# Tuning a minibinder against glycerol-3-phosphate phosphatase

The target is glycerol-3-phosphate phosphatase from placental mammals: MAEAEAGGDEARCVRLSAERAKLLLAEVDTLLFDCDGVLWRGETAVPGAPETLRALRARGKRLGFITNNSSKTRTAYAEKLRRLGFGGPVGPEAGLEVFGTAYCSALYLRQRLAGVPDPKAYVLGSPALAAELEAVGVTSVGVGPDVLHGDGPSDWLAVPLEPDVRAVVVGFDPHFSYMKLTKAVRYLQQPDCLLVGTNMDNRLPLENGRFIAGTGCLVRAVEMAAQRQADIIGKPSRFIFDCVSQEYGINPERTVMVGDRLDTDILLGSTCSLKTILTLTGVSSLEDVKSNQESDCMFKKKMVPDFYVDSIADLLPALQG

The starting binder is: MFEIVEFYSKLIEDEREMLLDFLDRVESGDPDYLSEEEIERFGRRNPELERLIRNFIERHRGR

Predicted structure:
């Protein structure tokens, strides 16, 4: 049943009842999920979410997972999915469902540095980001602590750099330091050295309403000092969807994006011509949707989902019959 | 629309809020309502934001 009461292309945010879910699922073969705030919070699965995803798999639906978090490899995310009860492929196909910013940054650099012999990247990021770069043939340097060398600027500028670095990649880096910032800026003095950031989140939310600084803070520090603008990999940038589309062969008309955040998940889905479902277990609320829906701004209207659910588990009745 | 989404992806949260508020003003008012001084204030914080806003205004006026 169509719920477009305005008689046009305007998105409507309707509750995805069991009846509507059955109709939607009959027309969809691929579901793309954000992870945090949709499937789990930290190490705790959203109640009913594992059962729901296993039921989707049993119905022959293809699942994909799109996250702005750069802290894990595809394999590590696949392990987390299985450990928390979501199922998924094992063995050499483990991780093929996962499109995190660590992996997608690696794909970006492989593409942009095609033809460069033995390409190298300076990484302000986690070991996972380095591992994904290495897996596609981009040598990574710089992961881990880098303490201050010497007693002043002359000493800091004299520290040898790794030769032939063609990119600086900024992800989540708990070892971020003044020395790393200084080296990144020195590499970026070469105009053909790329600057890539995994995402622009200011904060990384933790349990109980706490948070820590997000990757966006680190990207901005490098941008400010180097006077360069980073290429950004994560949602809502289309590049992360292009990674999924190329590997899966996505038909947008038969694909739905499920997320908890209007200006990343829903915006990405809308601009890529996917159907969209907002789950209320995460960041965005129905009040946020209403504000965007009432705006005259066409850009904000792209942040209105087609459907919403209180939880992804609301799909389960439609899958059980 | 892809150009503005790609630029949006490069912004931190406060800049995103500022852009969305600005776009509301452009879309809801007369295209000539925005002063040059208002546009320049956004540009002082982020020169690429000013460029995107100017491009968006030009496309809006050309509708």
């Amino acid at each position: 049943m169509a719920e477009a009461e305005a008689g046009g292309d305007e998105a409507r945010c309707v509750r995805l009842s069991a009846e509507r879910a059955k109709l939607l699922l009959a027309e969809v073969d691929t579901l793309l999920f954000d992870c945090d705030g949709v499937l789990w919070r930290g190490e705790t699965a959203v109640p009913g979410a594992p059962e729901t995803l296993r039921a989707l798999r049993a119905r022959g639906k293809r699942l994909g997972f799109i996250t702005n978090n750069s802290s894990k490899t595809r394999t590590a995310y696949a392990e987390k999915l299985r450990r928390l009860g979501f199922g998924g492929p094992v063995g050499p196909e483990a991780g093929l469902e996962v499109f995190g910013t660590a992996y997608c940054s690696a794909l970006y650099l492989r593409q942009r540095l095609a033809g460069v012999p033995d390409p190298k990247a300076y990484v302000l990021g986690s070991p996972a980001l380095a591992a994904e770069l290495e897996a596609v043939g981009v040598t990574s340097v710089g992961v881990g602590p880098d303490v201050l060398h010497g007693d002043g600027p002359s000493d800091w500028l004299a520290v040898p750099l790794e030769p032939d670095v063609r990119a600086v990649v900024v992800g989540f880096d708990p070892h971020f330091s003044y020395m790393k910032l200084t080296k990144a800026v020195r590499y970026l003095q070469q105009p053909d050295c790329l600057l890539v950031g995994t995402n622009m989140d200011n904060r990384l939310p933790l349990e109980n309403g706490r948070f820590i600084a997000g990757t966006g803070c680190l990207v901005r520090a490098v941008e400010m000092a180097a006077q360069r603008q980073a290429d950004i990999i994560g949602k809502p940038s289309r590049f992360i969807f292009d990674c999924v589309s190329q590997e899966y062969g996505i038909n947008p008309e038969r694909t739905v994006m499920v997320g908890d955040r209007l200006d990343t998940d829903i915006l990405l889905g809308s601009t890529c011509s996917l159907k969209t479902i907002l789950t209320l277990t995460g960041v965005s609320s129905l009040e946020d949707v209403k504000s965007n829906q009432e705006s005259d701004c066409m850009f904000k209207k792209k942040m209105v989902p087609d459907f919403y659910v209180d939880s992804i588990a609301d799909l389960l009745p439609a899958l059980q019959g | 629309m892809f150009e503005i989404v790609e630029f949006y992806s490069k912004l931190i949260e406060d800049e995103r809020e500022m852009l969305l508020d600005f776009l509301d003003r452009v879309e809801s008012g007369d295209p000539d309502y925005l002063s040059e001084e208002e546009i320049e204030r956004f540009g002082r914080r982020n020169p690429e934001l000013e460029r995107l806003i100017r491009n968006f205004i030009e496309r809006h006026r050309g509708r």

All structures and binding effects here are computed rather than measured, and the predictions may be mistaken.

## Helix 1 and the loop that follows

Problem: True or false: F2L+V5R+E13D+D24V would boost the binder's predicted affinity.

Solution: False; predicted affinity falls sharply, and the model finds no reliable placement for this candidate. In the parent, here the starting binder, Val5 nestles among target Pro236, Leu267, Thr271 and Phe299, a largely nonpolar site that probably suits arginine poorly. D24V also removes the charge that pairs with target Lys300, so the blame can't be pinned on one mutation.

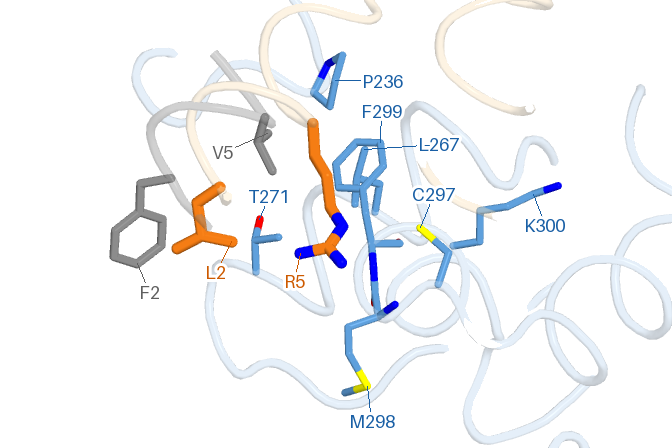
V5R and F2L overlaid on the parent's pose near target Pro236, Leu267, Thr271 and Phe299, with old side chains gray, new ones orange and target residues blue. Each close-up shows one of several predicted models, with close polar atoms joined by dashes; a bond that most other predictions lack is treated as absent in the text.

Problem: Might F2Y+I12V+E15V+N46H make this a weaker binder?

Solution: Yes, far weaker in the prediction, with no trustworthy pose. The binder's Phe2, Ile12 and Asn46 only graze the target, whereas its Glu15 forms a salt bridge with target Arg220. Valine can't pair with that charge, making E15V the natural suspect.

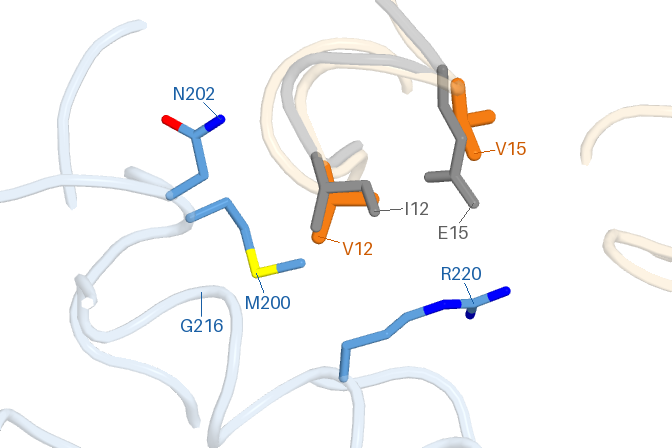
I12V and E15V beside target Met200, Asn202, Gly216 and Arg220.

## Helix 2 and the neighbouring loops

Problem: True or false: L11D+E13D+L23F would outperform the parent.

Solution: False; it is predicted to underperform badly, and its docking is uncertain. The parent's Leu23 rests against target Cys297 and Phe299, where a rigid ring may not fit. L11D also puts a charge where leucine brushed target Met200 and Arg220.

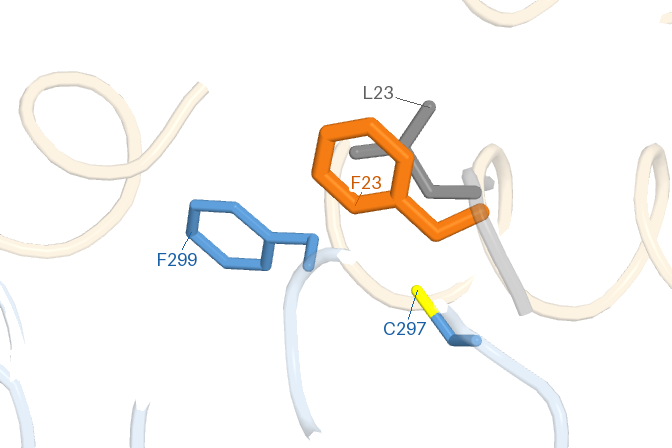
L23F next to target Cys297 and Phe299.

Problem: Does I4L+E15F+L23D compromise binding?

Solution: Yes, severely, according to the model, which can't settle on a pose. The binder gives up the acid that pairs with target Arg220 and gains one beside target Phe299, where burying a charge is probably costly. I4L, also facing that ring, is chemically much milder.

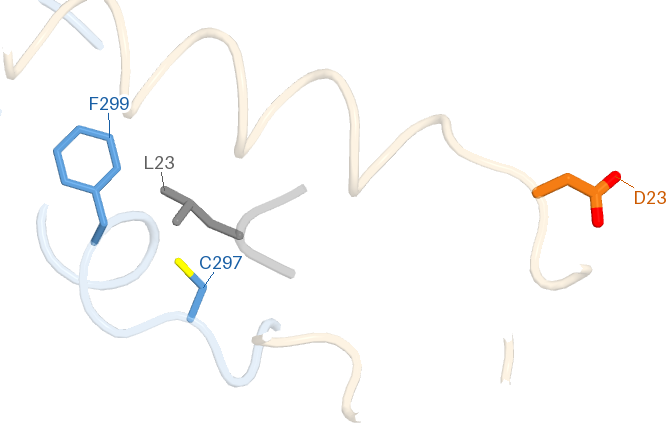
L23D superimposed on the parent's pose, with target Cys297 and Phe299.

Problem: Is F7M+E15K+N46L a stronger or weaker binder than the parent?

Solution: Much weaker, as predicted, with no dependable binding mode. The binder's Phe7 and Asn46 hardly reach the target. E15K replaces the acid facing target Arg220 with a positive charge, plausibly turning attraction into repulsion.

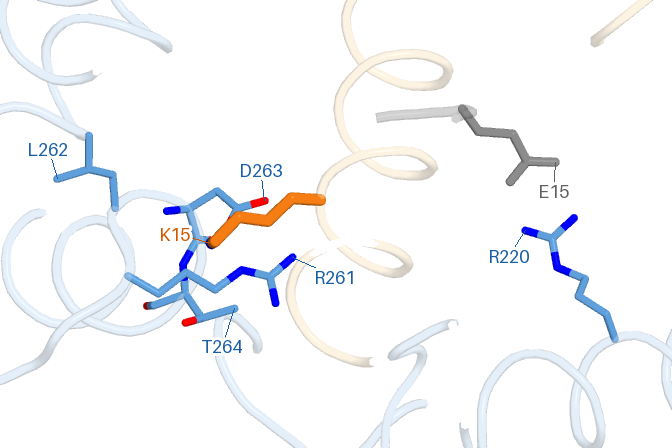
E15K laid onto the parent's pose, with target Arg220, Arg261 and Asp263.

Problem: True or false: L11R+I12P+L23F would raise affinity.

Solution: False; computed affinity plunges and the pose is unresolved. The binder's Leu11 and Ile12 lie in a loop skimming target Met200 and Arg220. Arginine could repel Arg220, proline could distort the loop, and L23F again enlarges the side chain beside target Phe299. Any of these might contribute.

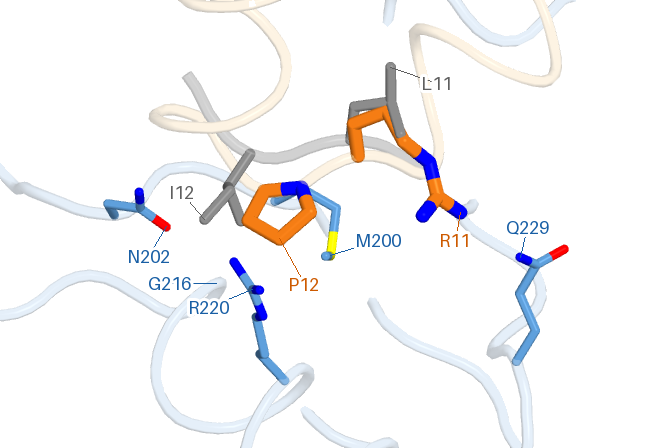
I12P and L11R near target Met200, Asn202 and Arg220.

Problem: Could you tell me whether E13D+L49F weakens binding?

Solution: Not weaker; it is predicted to be stronger, and this candidate becomes the parent. The binder's Glu13 only brushed target Asn202, while the shorter Asp13 sits against it. Position 49, in binder helix 4, makes no lasting target contact before or after, though phenylalanine might help the binder's own packing. The two effects can't be separated.

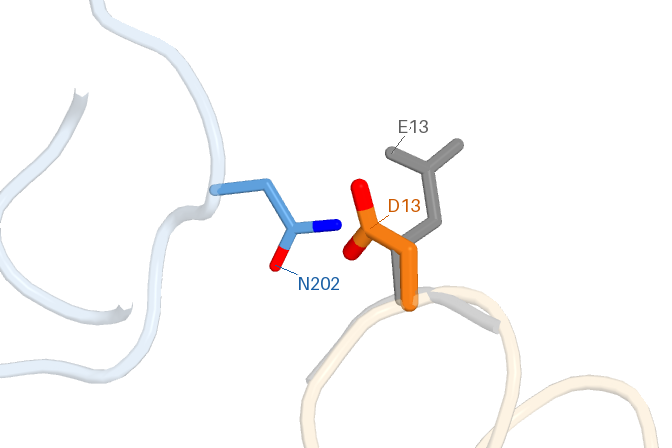
E13D beside target Asn202.

## The charged side chains along helices 1 and 2

Problem: True or false: F2E+D24E would beat the new parent.

Solution: False; the two roughly tie in the prediction, so the parent stays. Like Asp24, the binder's Glu24 hydrogen-bonds to target Ser295 and forms a salt bridge with Lys300. The longer acid also reaches target Cys297, but binder Leu23 loses that contact, and position 2 loses its faint touch on target Arg238.

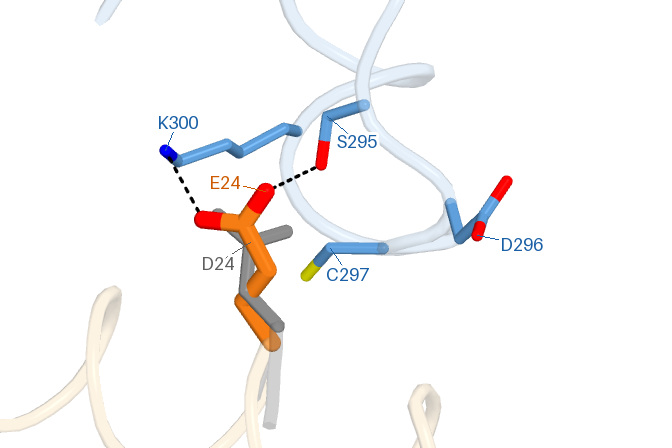
D24E among target Ser295, Asp296, Cys297 and Lys300.

Problem: Does E15I+D24S hurt binding?

Solution: Yes, the predicted loss is large, and no convincing complex emerges. These mutations strip away the binder acids that pair with target Arg220 and Lys300. Serine can still hydrogen-bond, but neither replacement can form a salt bridge, which likely explains the drop.

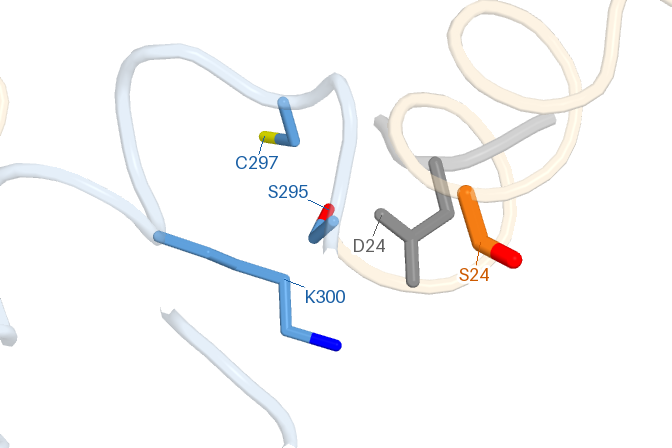
D24S placed on the parent's pose, with target Ser295, Cys297 and Lys300.

Problem: Does I12T+R16E bind more strongly or more weakly than the parent?

Solution: Far more weakly, says the model, which can't place it reliably. The parent's Arg16 pairs with target Asp263 while sitting near the like-charged Arg261. Glutamate might suit Arg261, but would probably repel Asp263. I12T also puts a smaller, more polar side chain where isoleucine leans on target Arg220.

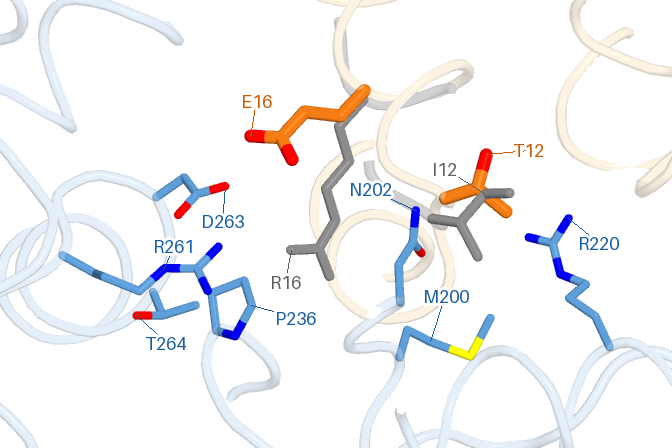
R16E and I12T overlaid on the parent's pose, near target Arg220, Arg261 and Asp263.

Problem: True or false: D24E+I53L would boost affinity.

Solution: False; predicted affinity stays about level, and the parent is kept. Binder Glu24 again holds target Ser295 and Lys300 and picks up Cys297 as binder Leu23 lets go of it. Binder Ile12 slips away from target Arg220, and position 53 stays off the interface. Either acid seems acceptable at position 24.

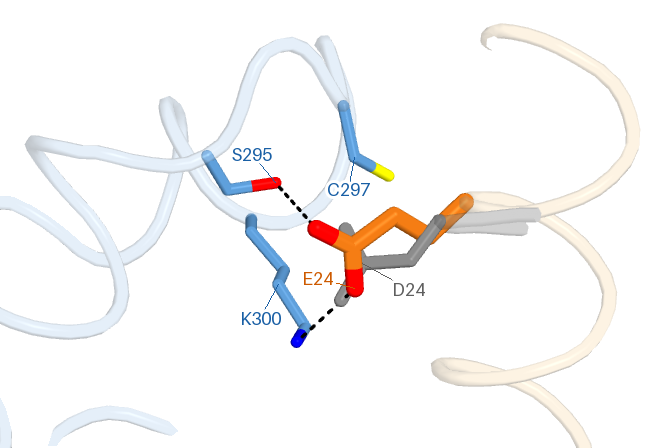
D24E with target Ser295, Cys297 and Lys300.

Problem: I wonder whether K10H+D13E+E15D+N46S makes a weaker binder.

Solution: Yes, a much weaker one is predicted, with its position on the target in doubt. The parent's Lys10 lies along target Gln229 and Ile232, and histidine may not mimic its long, flexible chain. E15D keeps the charge but may fall short of target Arg220, while D13E undoes an earlier change. No single cause is isolated.

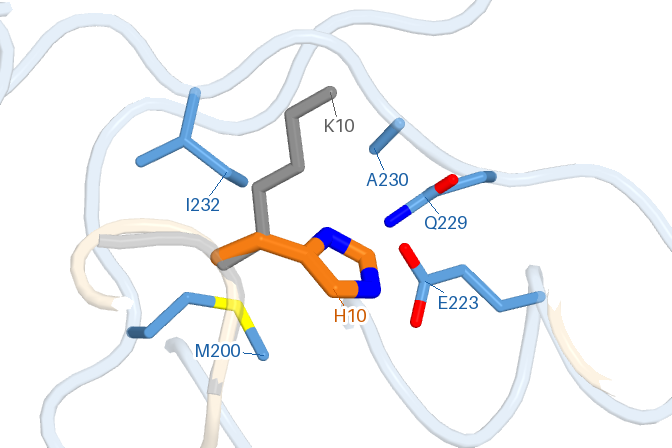
K10H near target Gln229, Ala230 and Ile232.

Problem: True or false: D24E+E27D+F56Y would outperform the parent.

Solution: True, it is predicted to do so, and all three mutations carry forward. The binder's shorter Asp27 keeps its contact with target Cys297 and adds a hydrogen bond to the backbone of Met298, which binder Tyr56 now grazes. Binder Glu24 behaves as before, again at the expense of Leu23's contact with Cys297. Since D24E appeared in two ties, the gain may owe more to its companions or to the combination.

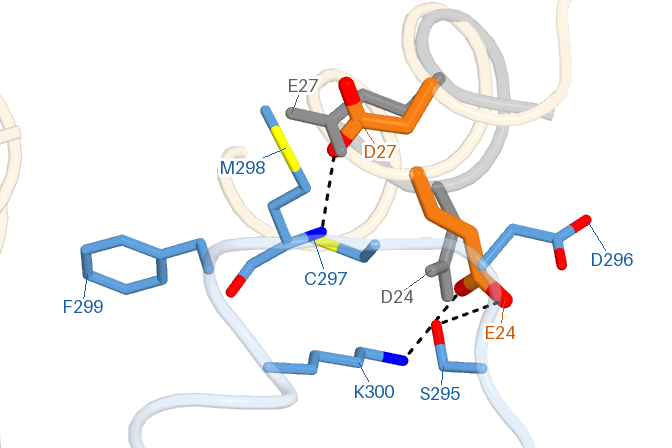
D24E and E27D along target residues Ser295 to Lys300.

Problem: Does E15L+L23K+D27G compromise binding relative to this parent?

Solution: Yes, heavily in the prediction, leaving no credible pose. The binder loses the acid for target Arg220, puts a charge against target Phe299, and drops the side chain that meets target Cys297 and Met298. Glycine may also loosen the helix.

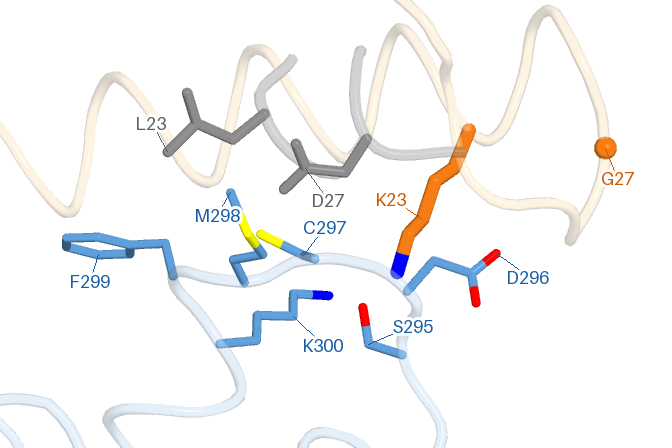
D27G and L23K superimposed on the parent's pose, beside target Cys297, Met298 and Phe299.

## The faces around target Phe299 and Gln229

Problem: Is I4L+E6D+L19F+G62N a stronger or weaker binder than the parent?

Solution: Stronger, as modelled, and it becomes the parent. Binder Leu4 keeps isoleucine's contact with target Phe299, and binder Phe2 now settles against target Arg238. Yet Asp6 gives up the hydrogen bonds that Glu6 made to target Ser237 and the Arg238 backbone, and binder positions 19 and 62 have no steady target contact. The contacts don't clearly explain the gain.

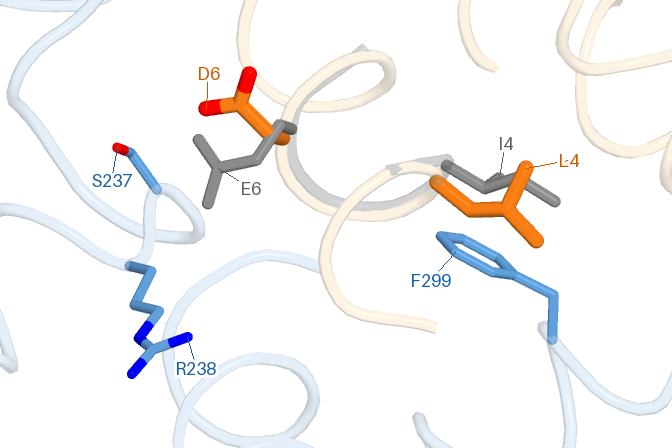
E6D and I4L with target Ser237, Arg238 and Phe299.

Problem: True or false: F7I+R44E would improve affinity.

Solution: False; predicted affinity goes down. Neither binder position has a lasting target contact, before or after. Elsewhere, binder Asn46 gains a hydrogen bond to target Gln229, while binder Ile12 loses touch with target Arg220. The effect may be indirect, perhaps through the binder's fold.

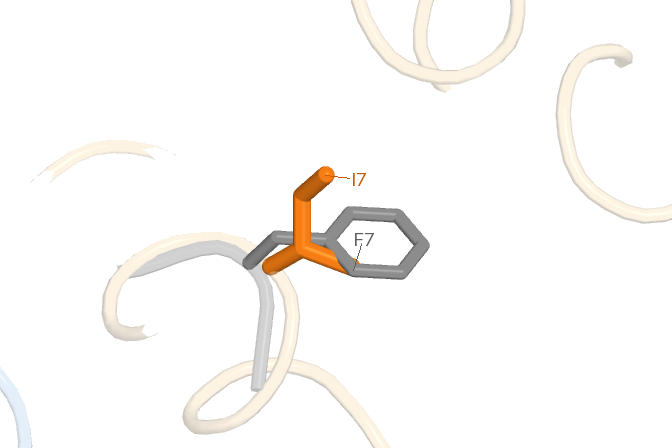
F7I, with no target residue close enough to be drawn.

Problem: Would you say Y8I+L20F+E24D+N46D weakens binding?

Solution: Yes, greatly in the prediction, so the parent stands. Binder Tyr8 hydrogen-bonds to target Asp263 and lies against Leu267 and Phe299, whereas isoleucine keeps only Phe299. Binder Phe20 trades target Lys300 for Asp263, and Asp24 loses Cys297. Binder Asp46 gains a hydrogen bond to target Gln229, but binder Arg45 comes close to the like-charged target Arg220. Losing tyrosine's ring and hydroxyl is a plausible cause, though it isn't tested alone.

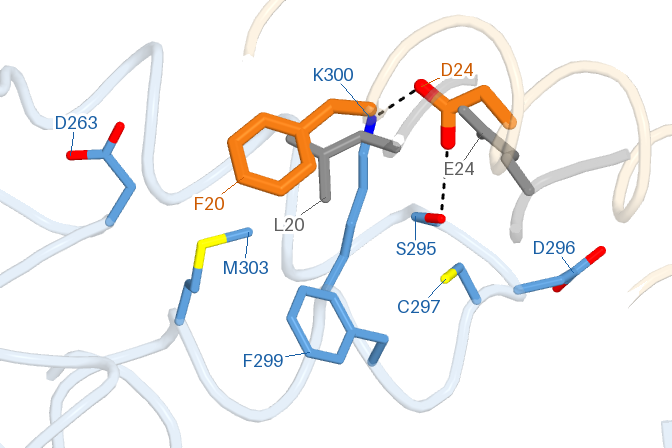
L20F and E24D near target Asp263, Ser295, Phe299, Lys300 and Met303.

## The whole interface

The best design combines I4L+E6D+E13D+L19F+D24E+E27D+L49F+F56Y+G62N. It is predicted to bind far better than the starting binder, with a confidently modelled interface.

Its sequence is: MFELVDFYSKLIDDEREMFLDFLERVDSGDPDYLSEEEIERFGRRNPEFERLIRNYIERHRNR

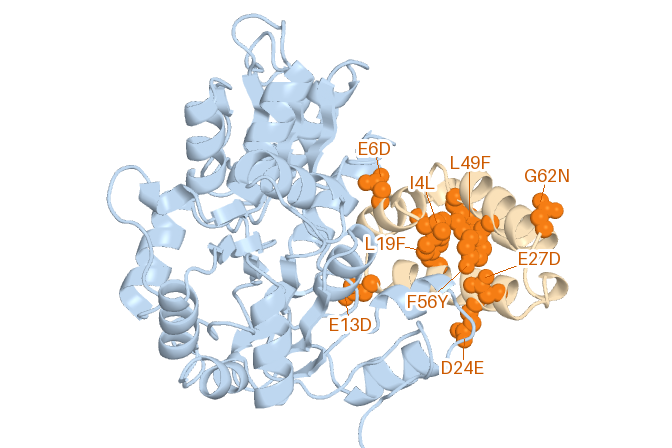
The final complex, with the target pale blue, the binder pale orange and side chains that differ from the start as orange spheres.

The predictions favor a nonpolar cluster around target Phe299, supplied by binder Met1, Leu4, Val5, Tyr8, Leu20 and Leu23. Val5 also covers target Pro236, Leu267 and Thr271, while Tyr8 adds a hydrogen bond to Asp263.

Around that cluster, they favor complementary charges: binder Glu15 for target Arg220, Arg16 for Asp263, and an acid at position 24 for Lys300 and Ser295. Short aspartates at binder positions 13 and 27 meet target Asn202 and the Cys297–Met298 stretch, and binder Lys10 spans target Gln229 and Ile232.

The changes to avoid appear to be a charge at binder position 5 or 23, a ring at 23, the loss of Tyr8, and neutralizing or reversing the salt bridges. Every candidate that replaces Glu15, even with aspartate, is predicted to bind much worse. Because mutations always come in groups here, these preferences for individual positions remain inferences.